# A nanobody against an Actinospica MGMT family protein

The target, an MGMT family protein from Actinospica: MTGSTSRPHVAPYVERVLALVRRIPPAKVMTYGDIAEFLEQGTARQVGAAMSGYGSTVPWWRVVNASGRLPENLRGEAAAHYLAEGTPFDLVGERVRLPRCRWDGSA

The starting nanobody, numbered sequentially along its chain: QVQLQESGGGLVQPGGSLRLSCAASGSDFSRYNMGWYRQPPGKQREWVATIGSGGQMFYADSVKGRFAISRDNAKNTVYLQMNDLKPEDTAVYYCNAFNAAEQSWGQGTQVTVSS

Predicted complex (target, then binder):
């Protein structure tokens, strides 16, 4: 028996991504690239992989691609979250209005 | 705070249809987004559909093409038309009303799809 009592197999990088996502305020979003830039580590693709594998426990709808979209299968549920939080959302394009809701990481 | 009451649940055979209603009172219904969630036996509540205060409609993949959400602001009512029902649609269906400030839930209505 080891002294470590918790063993989720989560790489330190993935945990940094998830921790940042938990900090994104309601009605604000970051792109995958914004997260990589803020952490000064990784790429948009690596952030996307982290979200795909481990994102279910964080406000995943607040992380979008450069056009303000999520994968197609998630857009309906994400829209319900955007309506609840007041996130600016373009119904026709099924995307958040990034200039209106992009979070820069400041408190 | 808005108060919600669901109706229209029942027992239906596979392939059948039901129309759920959710009547709202106590606040200006037209300013709320409305949603349907369901809780299958022994499982956690899951999202089904949402209709925004502006009329925009969103559906879970499992119900697209079979369910249709609508609202009648004059009657303060949201509807869920459920067609081509399957045993996996068996659940308690909950209506919810929400905006940026608050969220309210109905008491639920049972839908059972069984031969």
């Amino acid at each position: 028996m080891t002294g470590s009592t918790s063993r989720p197999h989560v790489a330190p990088y993935v945990e940094r991504v998830l921790a940042l996502v938990r900090r994104i305020p309601p009605a604000k979003v970051m792109t995958y690239g914004d997260i990589a830039e803020f952490l000064e580590q990784g790429t948009a693709r690596q952030v996307g992989a982290a979200m795909s594998g481990y994102g279910s426990t964080v406000p995943w709808w607040r992380v979008v691609n450069a056009s303000g979209r999520l994968p197609e299968n998630l857009r309906g549920e994400a829209a319900a979250h955007y309506l609840a939080e007041g996130t600016p959302f373009d119904l026709v394009g099924e995307r958040v209005r990034l200039p209106r809701c992009r979070w820069d990481g400041s408190a | 705070q808005v108060q919600l009451q669901e109706s229209g649940g029942g027992l239906v055979q596979p392939g059948g249809s039901l129309r759920l209603s959710c009547a709202a009172s106590g606040s200006d219904f037209s300013r709320y987004n409305m949603g349907w969630y369901r809780q299958p036996p022994g499982k956690q509540r899951e999202w089904v559909a949402t209709i925004g205060s502006g009329g925009q409609m969103f559906y879970a993949d499992s119900v697209k093409g079979r369910f249709a959400i609508s609202r009648d602001n004059a009657k303060n009512t949201v509807y869920l038309q459920m067609n081509d029902l399957k045993p996996e649609d068996t659940a308690v269906y909950y209506c919810n009303a929400f905006n940026a400030a608050e969220q309210s839930w109905g008491q639920g209505t049972q839908v059972t799809v069984s031969s």

All structures and binding changes here were computed rather than measured, with outcomes following how a prediction model scored each variant's interface.

## The CDRs and the target's helical face

The first step was F58N/N99W. The binder's F58, in CDR2, lay against target G76, A79, L83 and L91, while N99, in CDR3, only grazed target A84. The pair ranked lower than the starting design and could not be placed reliably on the target. Either a polar amide on that nonpolar patch or the bulk of tryptophan could have been responsible.

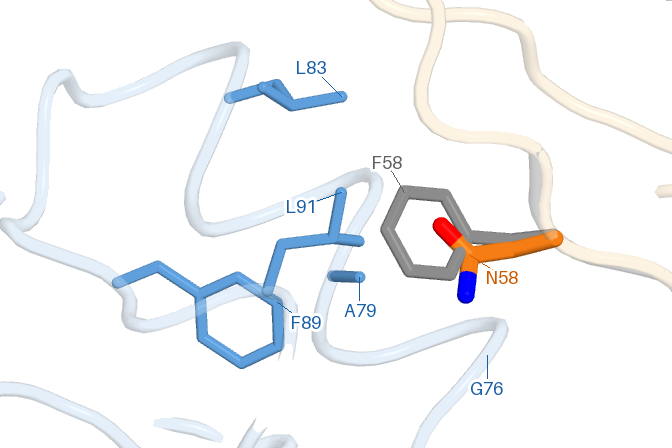
F58N overlaid on the earlier pose near target G76, A79, L83 and L91, with the old side chain gray, the new one orange and target residues blue. Each close-up shows one of several predicted models, with close polar atoms joined by dashes; the text counts only contacts that most of the models share.

N33K altered a CDR1 residue that rested on target L83. It was inferior by the score, and the starting design stayed. No dependable pose emerged, perhaps because a long, charged side chain was a poor partner for leucine.

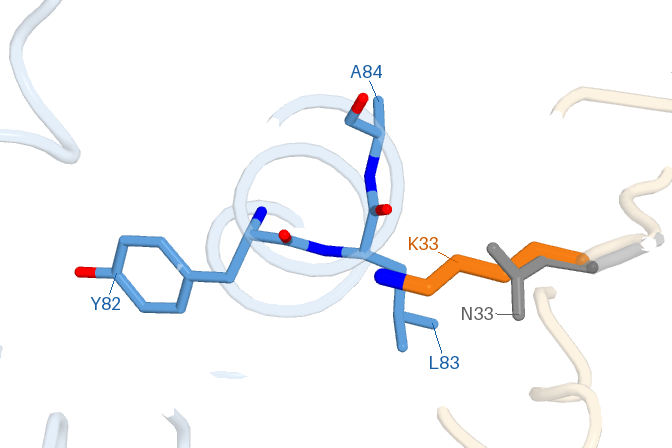
N33K overlaid on the earlier pose near target Y82, L83 and A84.

F98L replaced a CDR3 ring that lay on target L83 and A84. The variant ranked far higher and became the incumbent. L98 packed against target H81 and A84, and binder A100 gained a backbone-to-backbone hydrogen bond with A84. The smaller, still hydrophobic side chain probably let the loop settle closer to the helix.

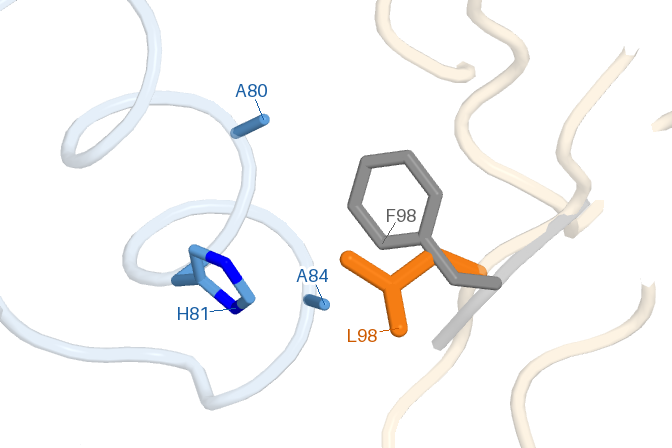
F98L beside target A80, H81 and A84, with the old binder overlaid on the new pose.

N33V came next, with N33 now only brushing target A80, L83 and A84. This mutation was expected to help binding and was carried forward. V33 packed against all three residues, although binder Q56 lost its packing on target L91, and F58 on target F89. A compact hydrocarbon plausibly suited two alanines and a leucine better than an amide had.

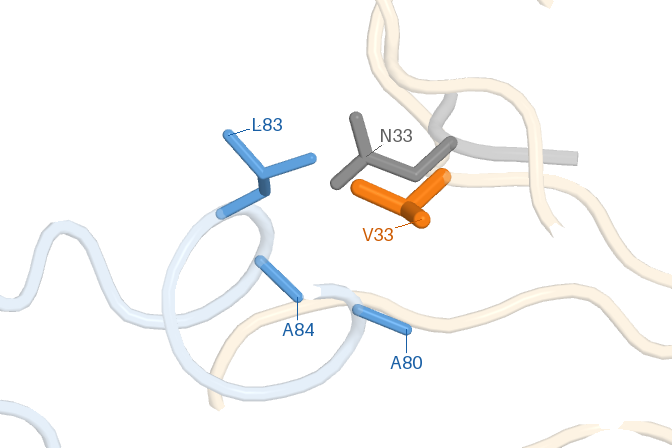
N33V beside target A80, L83 and A84.

## Around target A80, L83 and A84

In the incumbent, binder L98 sat against target A80, H81 and A84. L98T proved far inferior by the score and left the binding pose uncertain. Threonine, shorter and partly polar, likely could not replace leucine's hydrophobic surface.

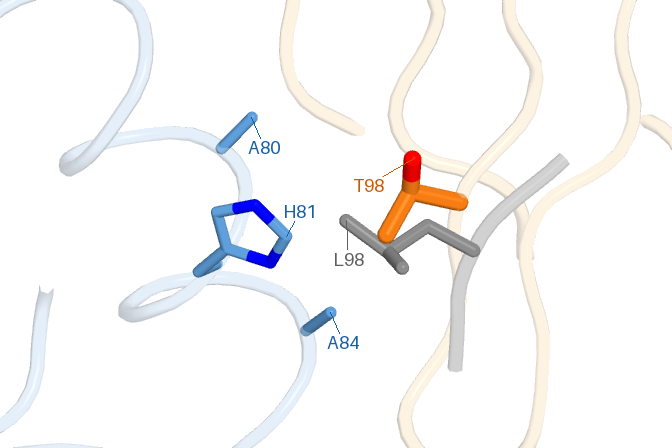
L98T beside target A80, H81 and A84.

G52L/L98R changed the same leucine along with a CDR2 glycine that skimmed target L83. Together they ranked far lower, and no convincing complex was modelled. Added bulk at 52 and a charge at 98 were both plausible causes, which this step could not separate.

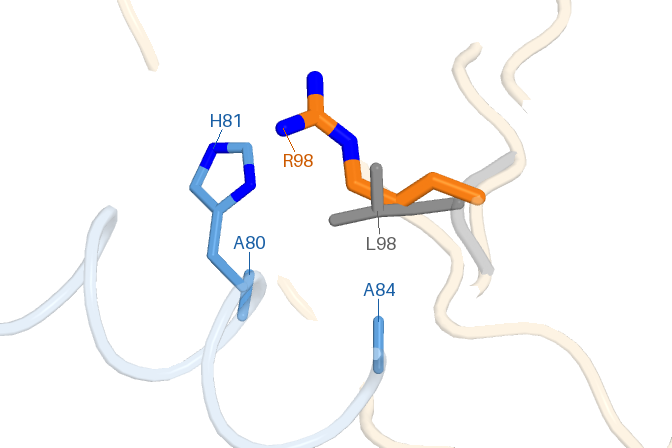
L98R overlaid on the earlier pose near target A80, H81 and A84.

V33A trimmed the valine that covered target A80, L83 and A84. It was expected to hurt binding greatly. Alanine kept only a faint touch on A84, suggesting that valine's two methyl groups were needed to reach the helix.

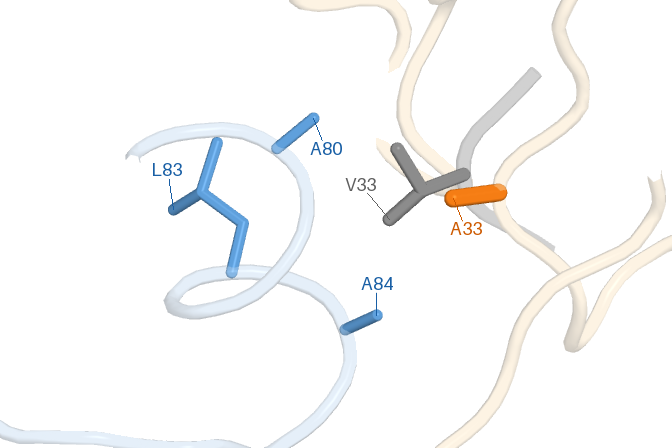
V33A beside target A80, L83 and A84.

G52F put a ring in place of the glycine at the edge of target L83. The variant fell far below the incumbent in rank and lacked a reliable pose. Here the mutation stood alone, so position 52 probably had little room for a large side chain or depended on glycine's backbone freedom.

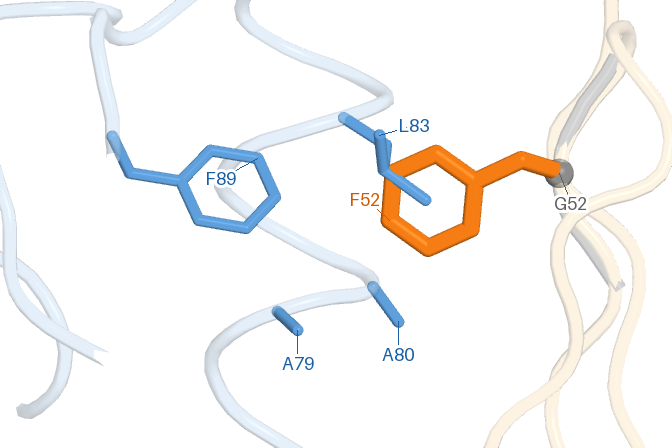
G52F overlaid on the earlier pose near target A79, A80, L83 and F89.

L98Y exchanged the leucine on target A80, H81 and A84 for an aromatic residue. By the score it was far inferior, and its placement was uncertain. Since phenylalanine had also trailed leucine, a rigid aromatic ring seemed ill suited to this site.

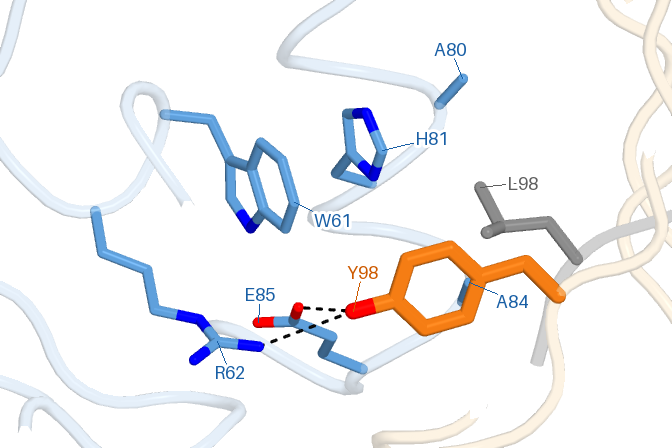
L98Y among target residues including A80, H81, A84 and E85.

The next step, L98P, replaced the same leucine and ranked much lower. Proline packed only on target A84. Binder W47 gained contact with target A80, but V33 lost it, and framework residue Y37 lost both its hydrogen bond and its packing with target E77. The short, constrained residue apparently disturbed the fit well beyond its own position.

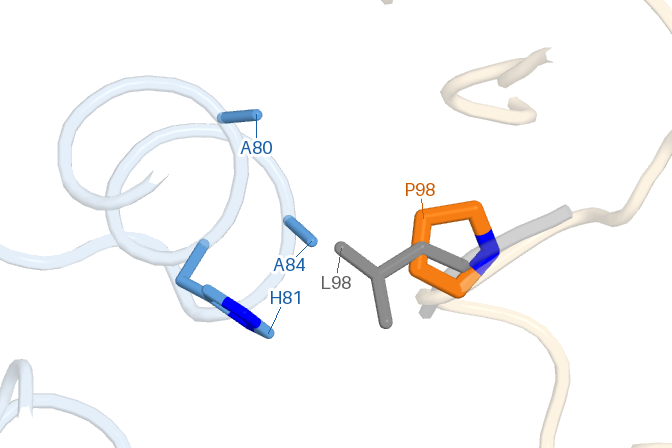
L98P beside target A80, H81 and A84.

V33H returned to the valine facing target A80, L83 and A84. The mutation was expected to hurt considerably. Histidine still reached L83 and A84 but no longer packed on A80, and its polar ring was probably a poor match for this nonpolar surface.

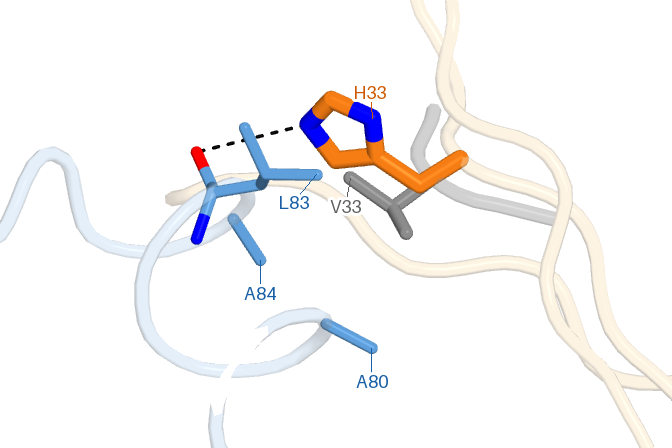
V33H beside target A80, L83 and A84.

L98V/N99S changed the leucine on target A80, H81 and A84 and its neighbor, which lightly touched A84. The pair was inferior by the score, so the incumbent stood. V98 packed only on A84, while S99 kept the light touch. Valine's shorter reach was the likelier cause, though neither mutation was tested alone.

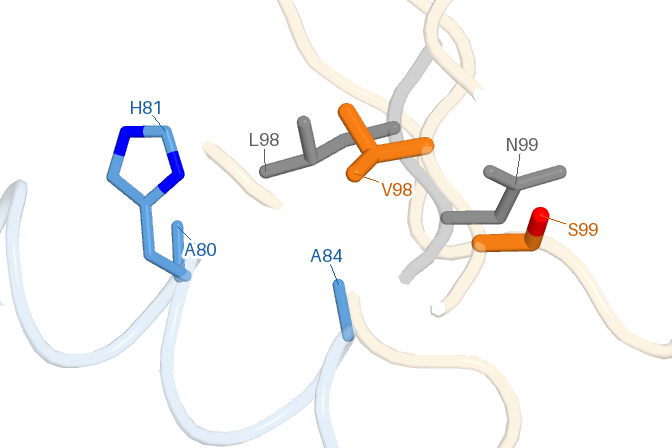
L98V/N99S beside target A80, H81 and A84.

## The rim of the interface and the CDR1 contact

F58V/Q103E altered binder F58, then lying on target A79, L83 and L91, and CDR3 residue Q103, which grazed target H81. This variant ranked higher, and both mutations entered the incumbent. V58 packed on target G76, while E103 made no lasting contact. A small hydrophobic residue may have nestled well against the helix at glycine, but the contacts did not clearly explain the gain, and neither mutation could be credited alone.

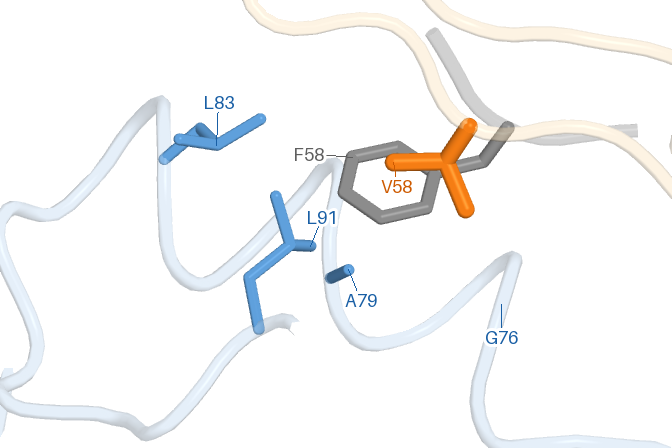
F58V near target G76, A79, L83 and L91.

A100V enlarged a CDR3 residue that just met target A84 and E85. The rank hardly moved, and the mutation was not kept. Valine packed on target P26, a new contact with no evident net benefit.

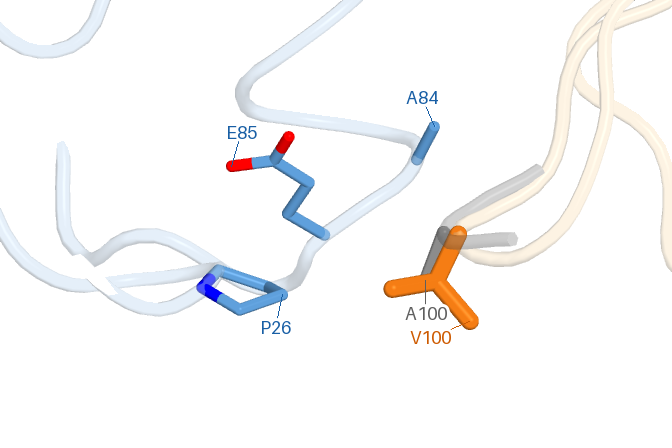
A100V near target P26, A84 and E85.

D28G removed a CDR1 side chain that had no persistent contact with the target. The variant was about level by the score, and D28 stayed. Glycine made no steady contact either, consistent with a position outside the interface.

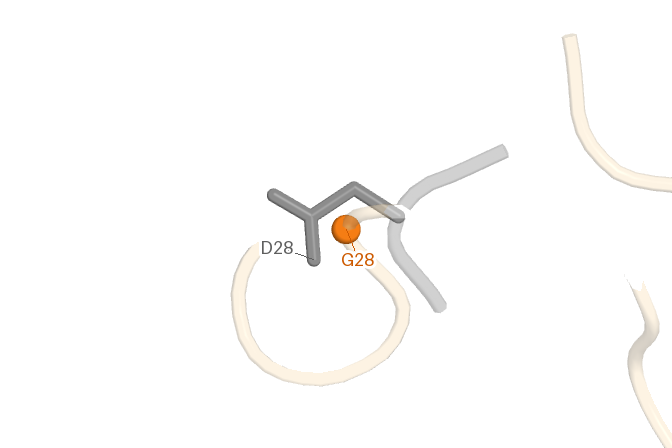
D28G, with no target residue close enough to draw.

N99G removed the side chain of a residue that only brushed target A84. It was expected neither to help nor to hurt appreciably, and it was not adopted. Glycine retained the slight contact, so the amide probably contributed little.

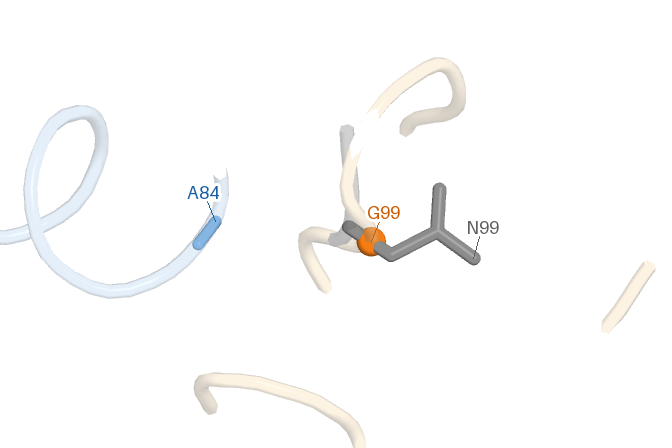
N99G beside target A84.

Q56E placed a charge on a CDR2 residue that leaned on target L83. The variant ranked about the same, leaving the incumbent unchanged. Glutamate also packed on L83, suggesting that the contact relied on the shape the two side chains share.

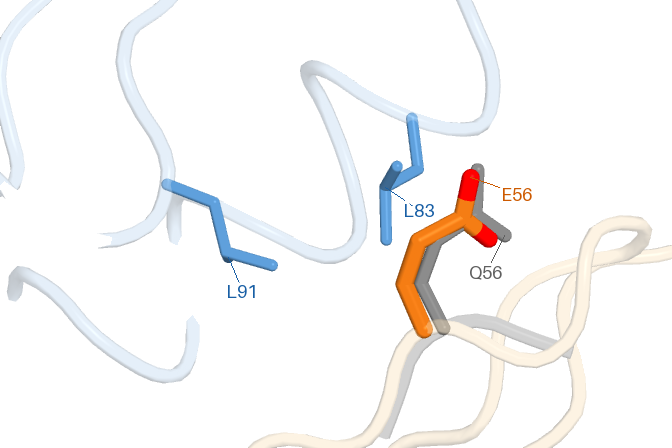
Q56E near target L83 and L91.

V33M lengthened the residue packed against target A80, L83 and A84. It ranked far lower and yielded no trustworthy pose. Methionine is hydrophobic, so this result, with those for alanine and histidine, implied that the site selected for size and shape as well.

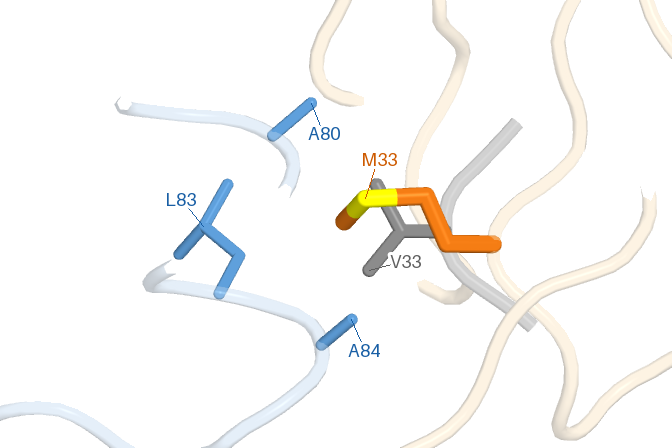
V33M beside target A80, L83 and A84.

## The assembled interface

The best design carried N33V/F58V/F98L/Q103E. It ranked far higher than the starting nanobody, and its interface was predicted with confidence.

Its sequence: QVQLQESGGGLVQPGGSLRLSCAASGSDFSRYVMGWYRQPPGKQREWVATIGSGGQMVYADSVKGRFAISRDNAKNTVYLQMNDLKPEDTAVYYCNALNAAEESWGQGTQVTVSS

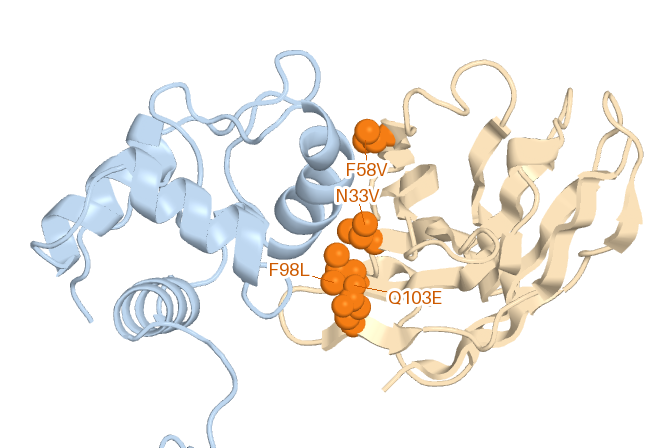
The whole final complex, with the target pale blue, the binder pale orange and the side chains that differ from the start as orange spheres.

The predictions favored a binder that fitted closely along the target's helical stretch from G76 to A84, where small residues leave a shallow, largely nonpolar surface. Two binder positions stood out. Position 33 needed a compact, branched hydrophobic side chain against target A80, L83 and A84, and valine outranked every alternative tried. Position 98 called for leucine against target A80, H81 and A84.

Other binder residues surrounded this pair. Framework W47 lay on target G76 and E77, and Y37 hydrogen-bonded to E77. In CDR2, T50 met target A80, Q56 met L83 and V58 met G76, although the support for V58 came only jointly with E103. Binder D61 remained near the like-charged target E72, a possible repulsion that no step tested.

The predictions argued against polar, charged, shorter or longer replacements at binder position 33, against aromatic, short or constrained residues at 98, and against bulk in place of G52. The single substitutions at 28, 56, 99 and 100 made little difference, so predicted binding depended most on side chains of the right size and shape around target A80 and A84.